A site built mostly from loops poses a mixed chemical problem: a binder has to cover exposed aromatic rings and prolines while also finding partners for backbone groups that would otherwise hydrogen-bond to water. The target here is bacterial thioredoxin, a small redox protein with just such a surface. All structures and all verdicts on binding below come from computation, and none from experiment.

Target sequence: MAQDITDASFQAEVIESSEPVLVDFWAPWCGPCRAVSPVLEEIASEHQLRVVKVNVDENQQTAAQYGVLSLPTMILFKDGVEAAKVIGAYPKKKLVAQLALGG

Starting design, an 87-residue minibinder: DVDRFERRFRRLLRRFRRALRHFRVDFTDDIRRIFRKYYDAFRRAVRENPDDEELREFEFDNVRSTLKYNLRPYFDPDDLREFRRRY

The two are predicted to dock like this:
């Protein structure tokens, strides 16, 4: 299950992670955010990624830092650097392609 | 079809405009620009995918949520929770 990450924990859990981290910027009232969450869990499991969630209503500093203006927004971090970004919820195949994860 | 999705989005914007009146949020130039920005974004996405209705449904839902997110500064917190629940 995806871990909740906060403004306080983002540096340690995402930026300083030695593993790739897929960050799901979401909000509880966002229908497509809730719908895509289990799809991201599947992708993470299949590609040995760590998936984490940042609630943008509760973590406004991180949302602002990464310019999150659309929901959901998923950002894949590798070695603390943005490797890929997907804006919006889409079918699994499109998400995998846009995250550059291959088959 | 594309026209149906654009009409549906215009109906959403009218519904949101009525919500703003209900919550006594002034329809300022800033809010007008936000509405225009996301309507234009939606039209672009729909027109770029004229043969994929499933994708257009995703785009509609995505843009609706994005619009609700960007309207947040204009509501009092309690009203914002109610707006997001109803709309």
């Amino acid at each position: 299950m995806a871990q909740d990450i906060t403004d306080a924990s983002f540096q340690a859990e995402v930026i300083e992670s030695s593993e790739p981290v897929l960050v799901d910027f979401w909000a509880p009232w966002c229908g497509p955010c809730r719908a895509v969450s289990p799809v991201l869990e599947e992708i993470a499991s299949e590609h040995q990624l760590r998936v984490v969630k940042v609630n943008v209503d509760e973590n406004q500093q991180t949302a602002a830092q990464y310019g999150v203006l659309s929901l959901p927004t998923m950002i894949l971090f590798k070695d603390g650097v943005e490797a890929a970004k997907v804006i919006g919820a889409y079918p699994k195949k499109k998400l995998v392609a846009q995250l550059a994860l291959g088959g | 079809d594309v026209d149906r999705f654009e009409r549906r989005f215009r109906r959403l914007l009218r519904r949101f405009r009525r919500a703003l009146r209900h919550f006594r949020v002034d329809f300022t130039d800033d809010i007008r620009r936000i509405f225009r920005k996301y309507y234009d974004a939606f039209r672009r996405a729909v027109r770029e995918n004229p043969d994929d209705e499933e994708l257009r449904e995703f785009e509609f839902d995505n843009v609706r949520s994005t619009l609700k997110y960007n309207l947040r500064p204009y509501f009092d917190p309690d009203d914002l929770r109610e707006f997001r629940r109803r709309y």

The binder meets the target mainly through its third helix. At one end, binder Leu55, Phe58, Glu59 and Asn62 face the target loop from Gly88 to Pro91. Binder Asp61 and Ser65 lie against target Pro32, while binder Thr66, Tyr69 and Asn70 follow the target loop from Leu69 to Leu71. Target Trp29 is met by binder Lys68 and Tyr69, and by Arg84 from the fourth helix. Each round mutates the best design so far, called the template, and is compared with it.

Round 1 changes glutamate 59 to glutamine and arginine 84 to alanine, and predicted affinity falls sharply. Gln59 keeps both the hydrogen bond and the packing with target Tyr90. Ala84 still touches target Trp29 but cannot form the salt bridge to target Asp57. Binder Arg72 takes over that bridge and also reaches Trp29, while binder Glu54 meets target Pro91. With so much preserved or replaced, the contacts do not explain the loss.

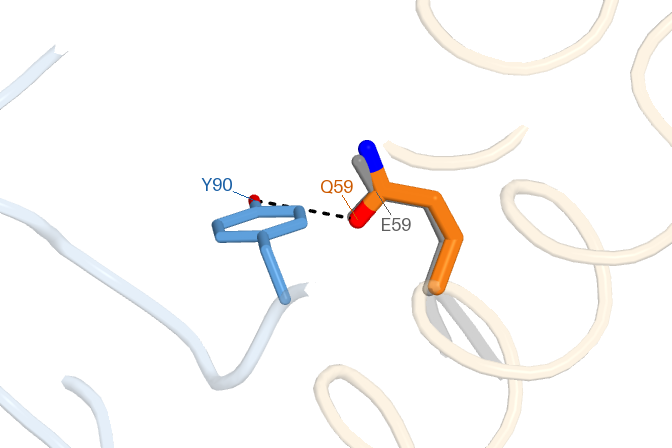
Glutamate 59 to glutamine beside target Tyr90, with the old side chain in gray, the new one in orange and the target in blue. Each close-up shows one of several predicted models, with close polar atoms joined by dashes; the text goes by what most predictions agree on, which may be fewer bonds.

Round 2 pairs glutamate 59 to methionine with asparagine 70 to lysine, which is predicted to be strongly deleterious. In the template, Glu59 hydrogen-bonds to target Tyr90, and Asn70 to the backbone of target Leu69. The variant cannot be placed reliably on the target. Methionine lacks glutamate's oxygens and lysine is longer than asparagine, so either bond may be at risk.

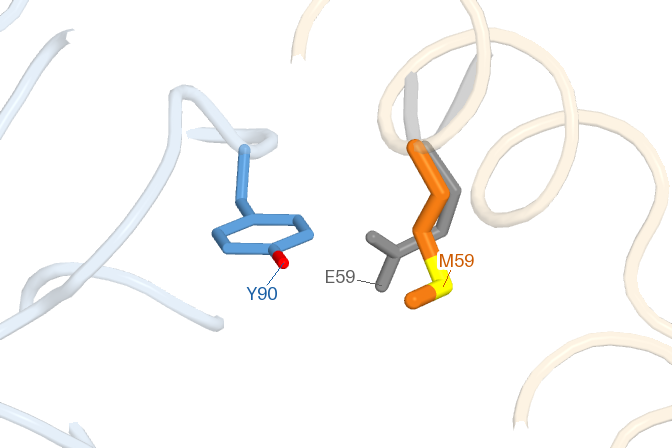
Glutamate 59 to methionine near target Tyr90, with the variant overlaid on the template's pose.

In round 3, phenylalanine 58 to tyrosine and lysine 68 to tyrosine are predicted to destabilize the complex greatly. Tyr58 still covers target Ala89, Tyr90 and Pro91, and Tyr68 stays against target Trp29. Elsewhere, binder Arg72 gains a salt bridge to target Asp57, but binder Asp61 leaves target Pro32, Ser65 leaves target Cys30, and Thr66 loses its bond to the backbone of target Leu71. The added bulk may shift the middle of the helix.

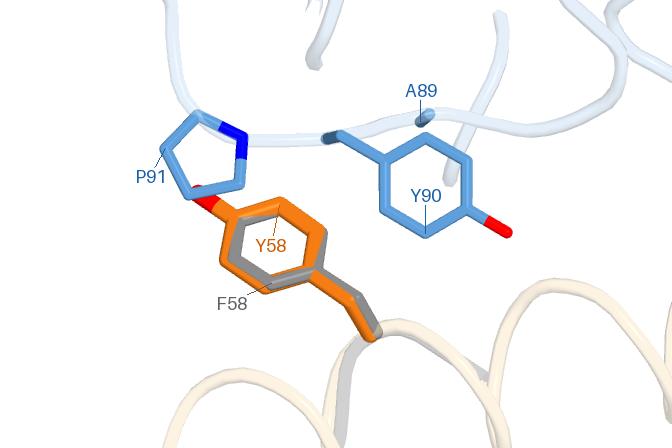
Phenylalanine 58 to tyrosine, with target Ala89, Tyr90 and Pro91.

Round 4 changes leucine 55 to isoleucine, and predicted affinity rises. Leu55 rests against target Tyr90 and Lys94, whereas Ile55 rests against target Pro91. The two side chains are the same size, but isoleucine branches closer to the backbone, a shape that may fit the proline ring better. This variant becomes the template.

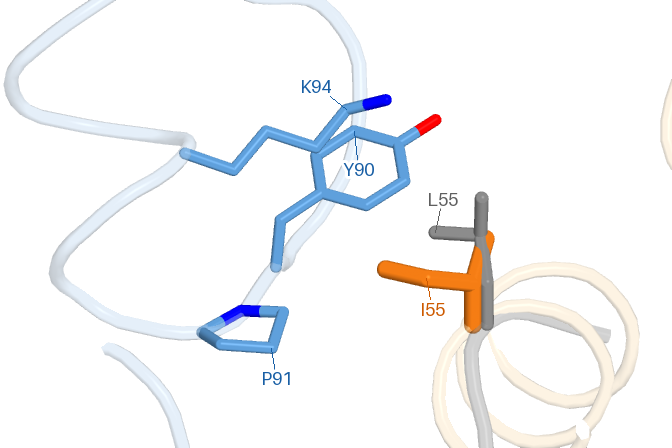
Leucine 55 to isoleucine, with target Tyr90, Pro91 and Lys94.

Phenylalanine 58 to tryptophan and arginine 84 to isoleucine, in round 5, are predicted to diminish binding. Trp58 keeps the old ring's partners and extends to target Ala35, and binder Asn62 adds packing against target Ala89. Ile84 stays on target Trp29 without the salt bridge to Asp57. A wider contact patch is thus no guarantee of improvement, though the cost cannot be assigned to either mutation.

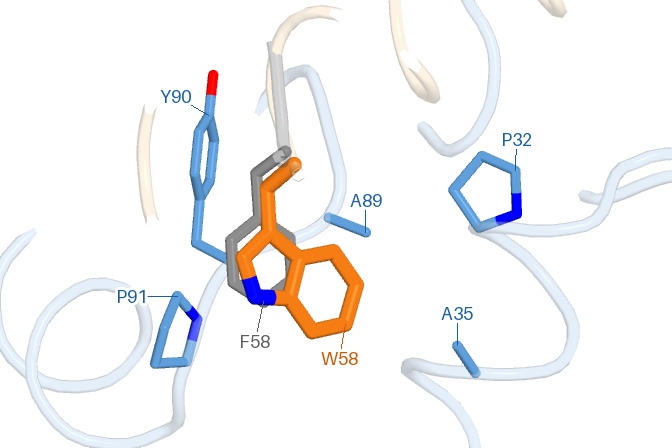
Phenylalanine 58 to tryptophan, with target Pro32, Ala35, Ala89, Tyr90 and Pro91.

Round 6 combines phenylalanine 58 to leucine with threonine 66 to isoleucine, and predicted affinity falls steeply. No dependable model of the complex emerges. In the template, Phe58 covers target Ala89 through Pro91, while Thr66 touches target Ser70 and hydrogen-bonds to the backbone of target Leu71. Isoleucine has no hydroxyl and could leave that backbone without a partner, but this round cannot separate that effect from the loss of the ring.

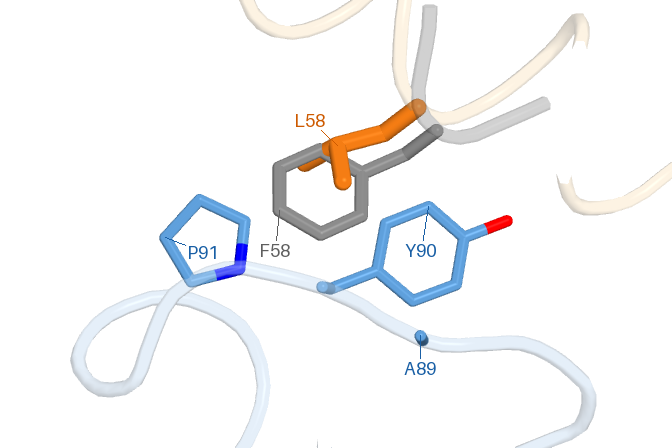
Phenylalanine 58 to leucine, with target Ala89, Tyr90 and Pro91.

In round 7, serine 65 to leucine and tyrosine 69 to leucine are predicted to be highly deleterious. The binder's position becomes uncertain. The template's small Ser65 sits against target Cys30 and Pro32, and its Tyr69 spans target Trp29, Val56, Leu69 and Leu71. Leucine may crowd the first site, underfill the second, or both.

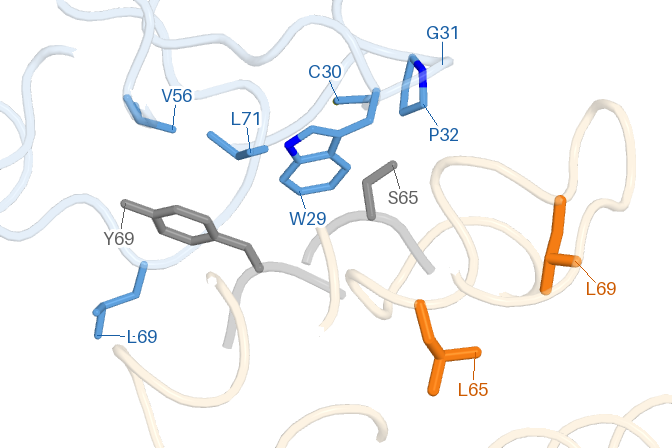
Serine 65 to leucine and tyrosine 69 to leucine, overlaid on the template's pose near target Trp29, Cys30, Pro32, Val56, Leu69 and Leu71.

Round 8 introduces asparagine 70 to glutamine and arginine 84 to histidine, which together are predicted to boost binding. Gln70 keeps the bond to the backbone of target Leu69, using an amide on a longer arm. His84 gives up the salt bridge to target Asp57 but adds a hydrogen bond to target Trp29 while still lying against it. Either the new bond or a better-placed amide could account for the gain. Both mutations join Ile55 in the template.

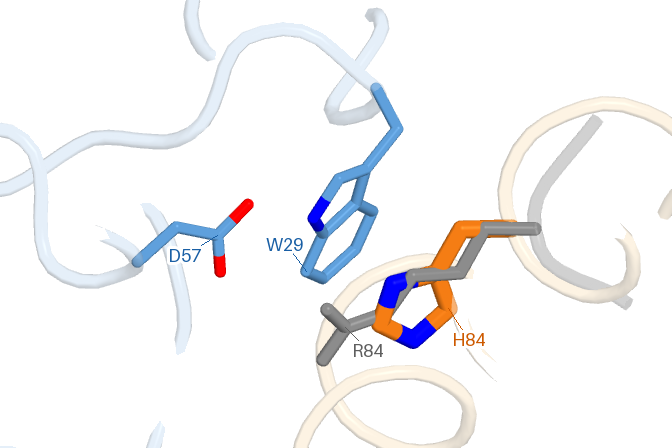
Arginine 84 to histidine, with target Trp29 and Asp57.

Round 9, phenylalanine 58 to methionine, is predicted to be neutral. Met58 loses target Ala89 but still covers Tyr90 and Pro91, which suggests that a flexible nonpolar chain can stand in for the ring. The template keeps Phe58.

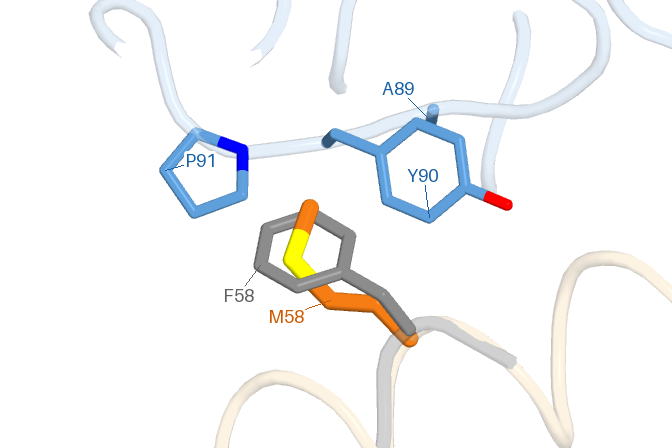
Phenylalanine 58 to methionine, with target Ala89, Tyr90 and Pro91.

With phenylalanine 23 to tyrosine and aspartate 61 to alanine in round 10, predicted affinity is essentially unchanged. Binder position 23, in the first helix, has no consistent contact with the target in either form. Ala61 touches target Pro32 as Asp61 does, so that contact probably needs only the base of the side chain. Neither mutation is kept.

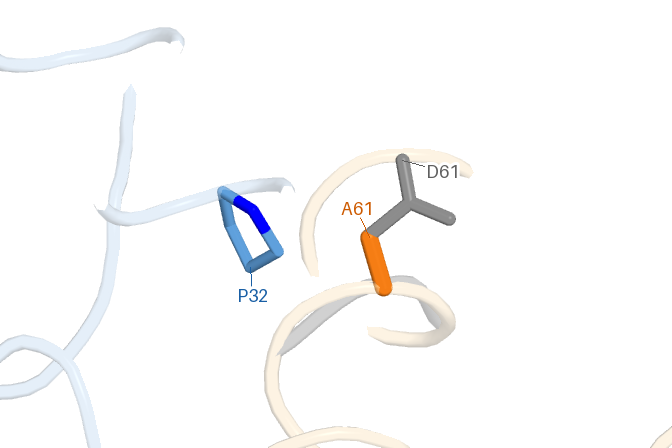
Aspartate 61 to alanine beside target Pro32.

Round 11 changes glutamate 59 to tyrosine and histidine 84 to arginine, and is predicted to destabilize the complex severely. The template's hydrogen bonds from these positions go to target Tyr90 and Trp29, respectively, but the variant's placement is too uncertain to show what replaces them. Earlier templates accommodate Arg84, so the bulky Tyr59 is the likelier cause, although it is not tested alone.

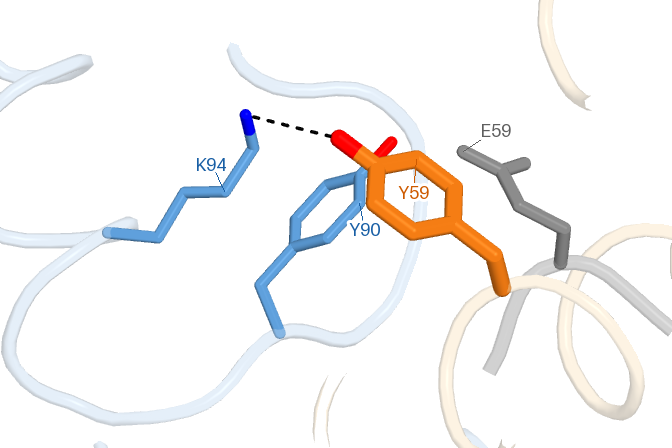
Glutamate 59 to tyrosine, with target Tyr90 and Lys94.

In round 12, phenylalanine 58 to leucine on its own leaves predicted affinity about level. Like methionine, leucine gives up target Ala89 and holds on to Tyr90 and Pro91. The template stays as it is. This tolerance points to threonine 66 to isoleucine as the main problem in round 6, with the caveat that the template has changed since.

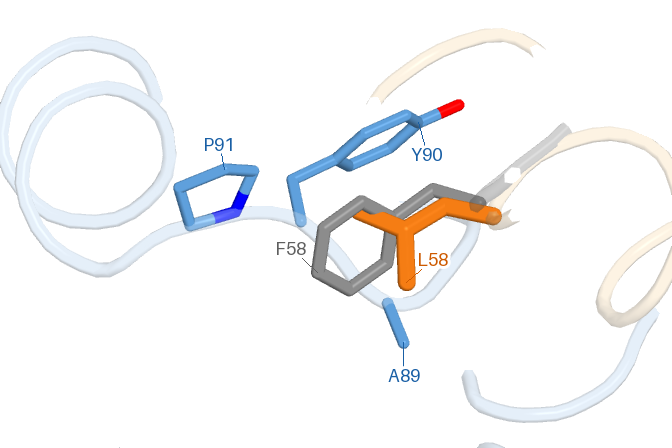
Phenylalanine 58 to leucine beside target Ala89, Tyr90 and Pro91.

Round 13 mutates asparagine 62 to alanine, and predicted affinity falls by a wide margin. Asn62 nestles against target Gly88 and hydrogen-bonds to the backbone of target Ala89; with alanine there, the binder has no well-defined position. Glycine leaves the target backbone accessible, and the amide probably anchors the helix there in a way that a methyl group cannot.

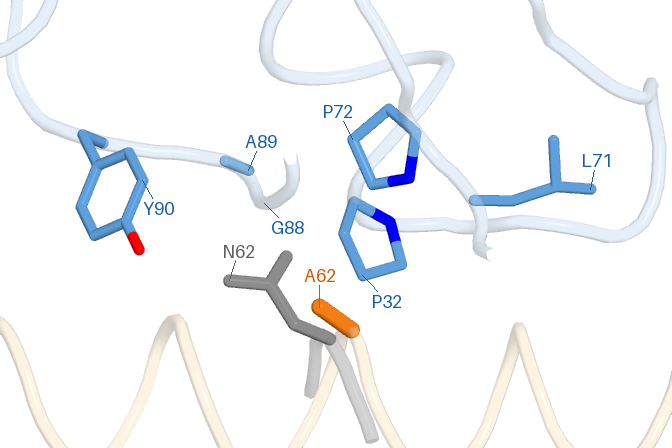
Asparagine 62 to alanine, with target Pro32, Leu71, Pro72, Gly88, Ala89 and Tyr90.

Phenylalanine 58 to asparagine and glutamine 70 to methionine, in round 14, are predicted to diminish binding greatly. Asn58 touches only target Tyr90, leaving Ala89 and Pro91. Met70 leans on target Leu69 but makes no bond to its backbone. One mutation puts a polar group on a nonpolar patch and the other removes a polar partner from the backbone, so both may contribute.

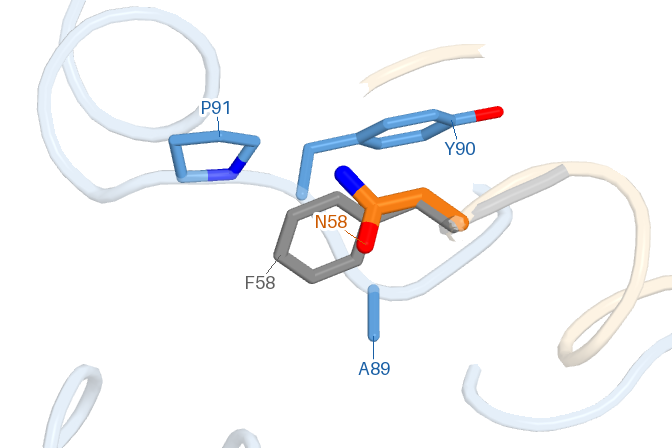
Phenylalanine 58 to asparagine, with target Ala89, Tyr90 and Pro91.

Round 15 makes serine 65 to methionine and threonine 66 to serine, a pair predicted to be deleterious. Met65 keeps target Cys30 and Pro32 and adds Trp29. Ser66 hydrogen-bonds to target Ser70 instead of the Leu71 backbone. Threonine's methyl group may help aim its hydroxyl at that backbone, though the larger residue at binder position 65 could also carry a cost.

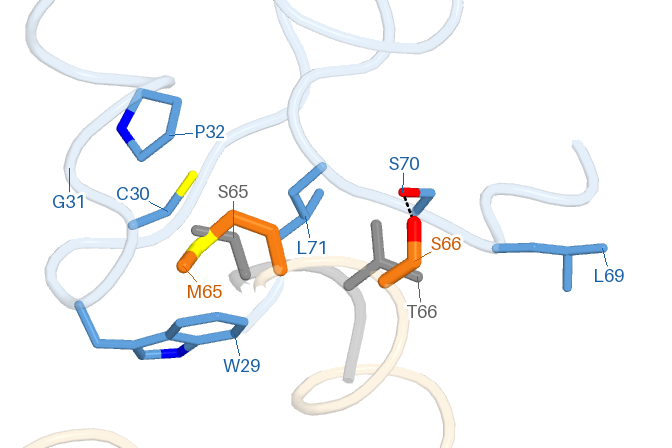
Serine 65 to methionine and threonine 66 to serine, with target Trp29 through Pro32 and Leu69 through Leu71.

In round 16, lysine 68 to arginine and tyrosine 69 to histidine are predicted to destabilize the complex substantially. Both template residues lie against target Trp29, and the variant gives no trustworthy arrangement for comparison. Arginine preserves the charge, whereas histidine is smaller and more polar than tyrosine and may suit target Val56, Leu69 and Leu71 poorly. The two effects are not separated.

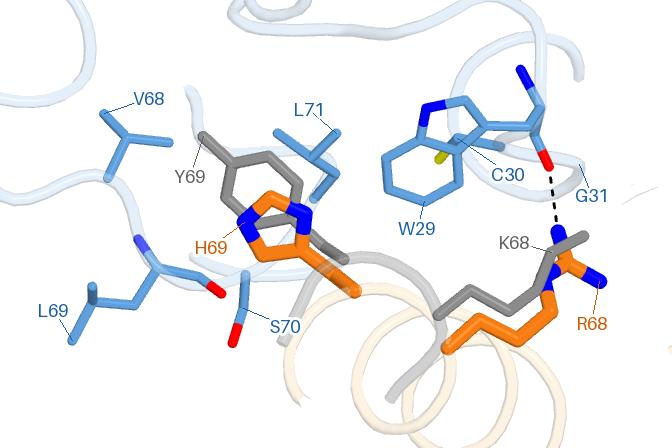
Lysine 68 to arginine and tyrosine 69 to histidine, with target Trp29 through Gly31 and Val68 through Leu71.

Round 17 changes arginine 64 to lysine and is predicted to be neutral. Although this position belongs to the binder's third helix, neither side chain makes lasting contact with the target, and the positive charge is conserved. The mutation is not adopted.

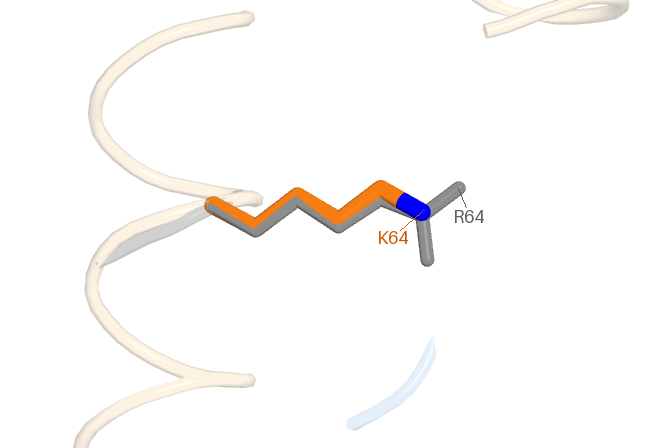
Arginine 64 to lysine, with no target residue near enough to be drawn.

The best design overall is the template from round 8, which carries leucine 55 to isoleucine, asparagine 70 to glutamine and arginine 84 to histidine. Its predicted affinity is higher than that of the starting design, and its interface is modelled with confidence.

Final sequence: DVDRFERRFRRLLRRFRRALRHFRVDFTDDIRRIFRKYYDAFRRAVRENPDDEEIREFEFDNVRSTLKYQLRPYFDPDDLREFHRRY

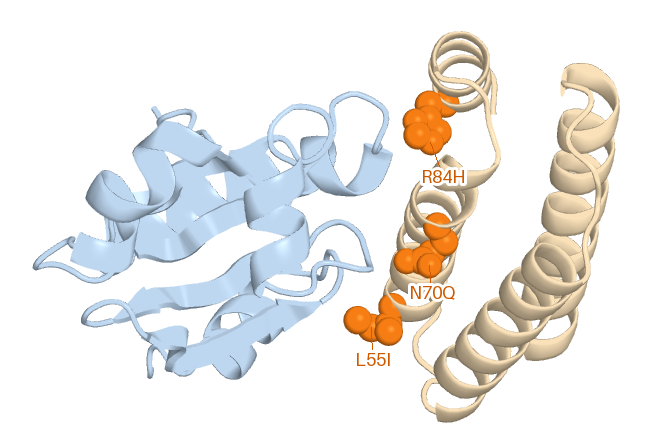
The whole final complex, with the target in pale blue, the binder in pale orange and the side chains that differ from the start as orange spheres.

Against this target, the predictions favor a helix that offers neutral polar side chains to exposed loop backbone: binder Asn62 to target Ala89, Thr66 to target Leu71, and Gln70 to target Leu69. The evidence is most direct for Asn62, since the other two positions change only in pairs. Over target Tyr90 and Pro91 they favor nonpolar cover, with isoleucine at binder position 55 and phenylalanine, leucine or methionine at 58, alongside Glu59 bonding to the tyrosine. Around target Trp29, the favored combination is binder Lys68, a broad aromatic Tyr69 and a hydrogen-bonding His84, with a small Ser65 next to target Cys30. A salt bridge from position 84 appears dispensable, and binder positions 23, 61 and 64 tolerate the mutations tried.

The predictions chiefly argue against replacing the backbone-binding residues with nonpolar ones. More tentatively, because the evidence comes from paired mutations, they also disfavor a polar or larger residue at binder position 58, replacing Glu59, adding bulk at 65 and shrinking Tyr69.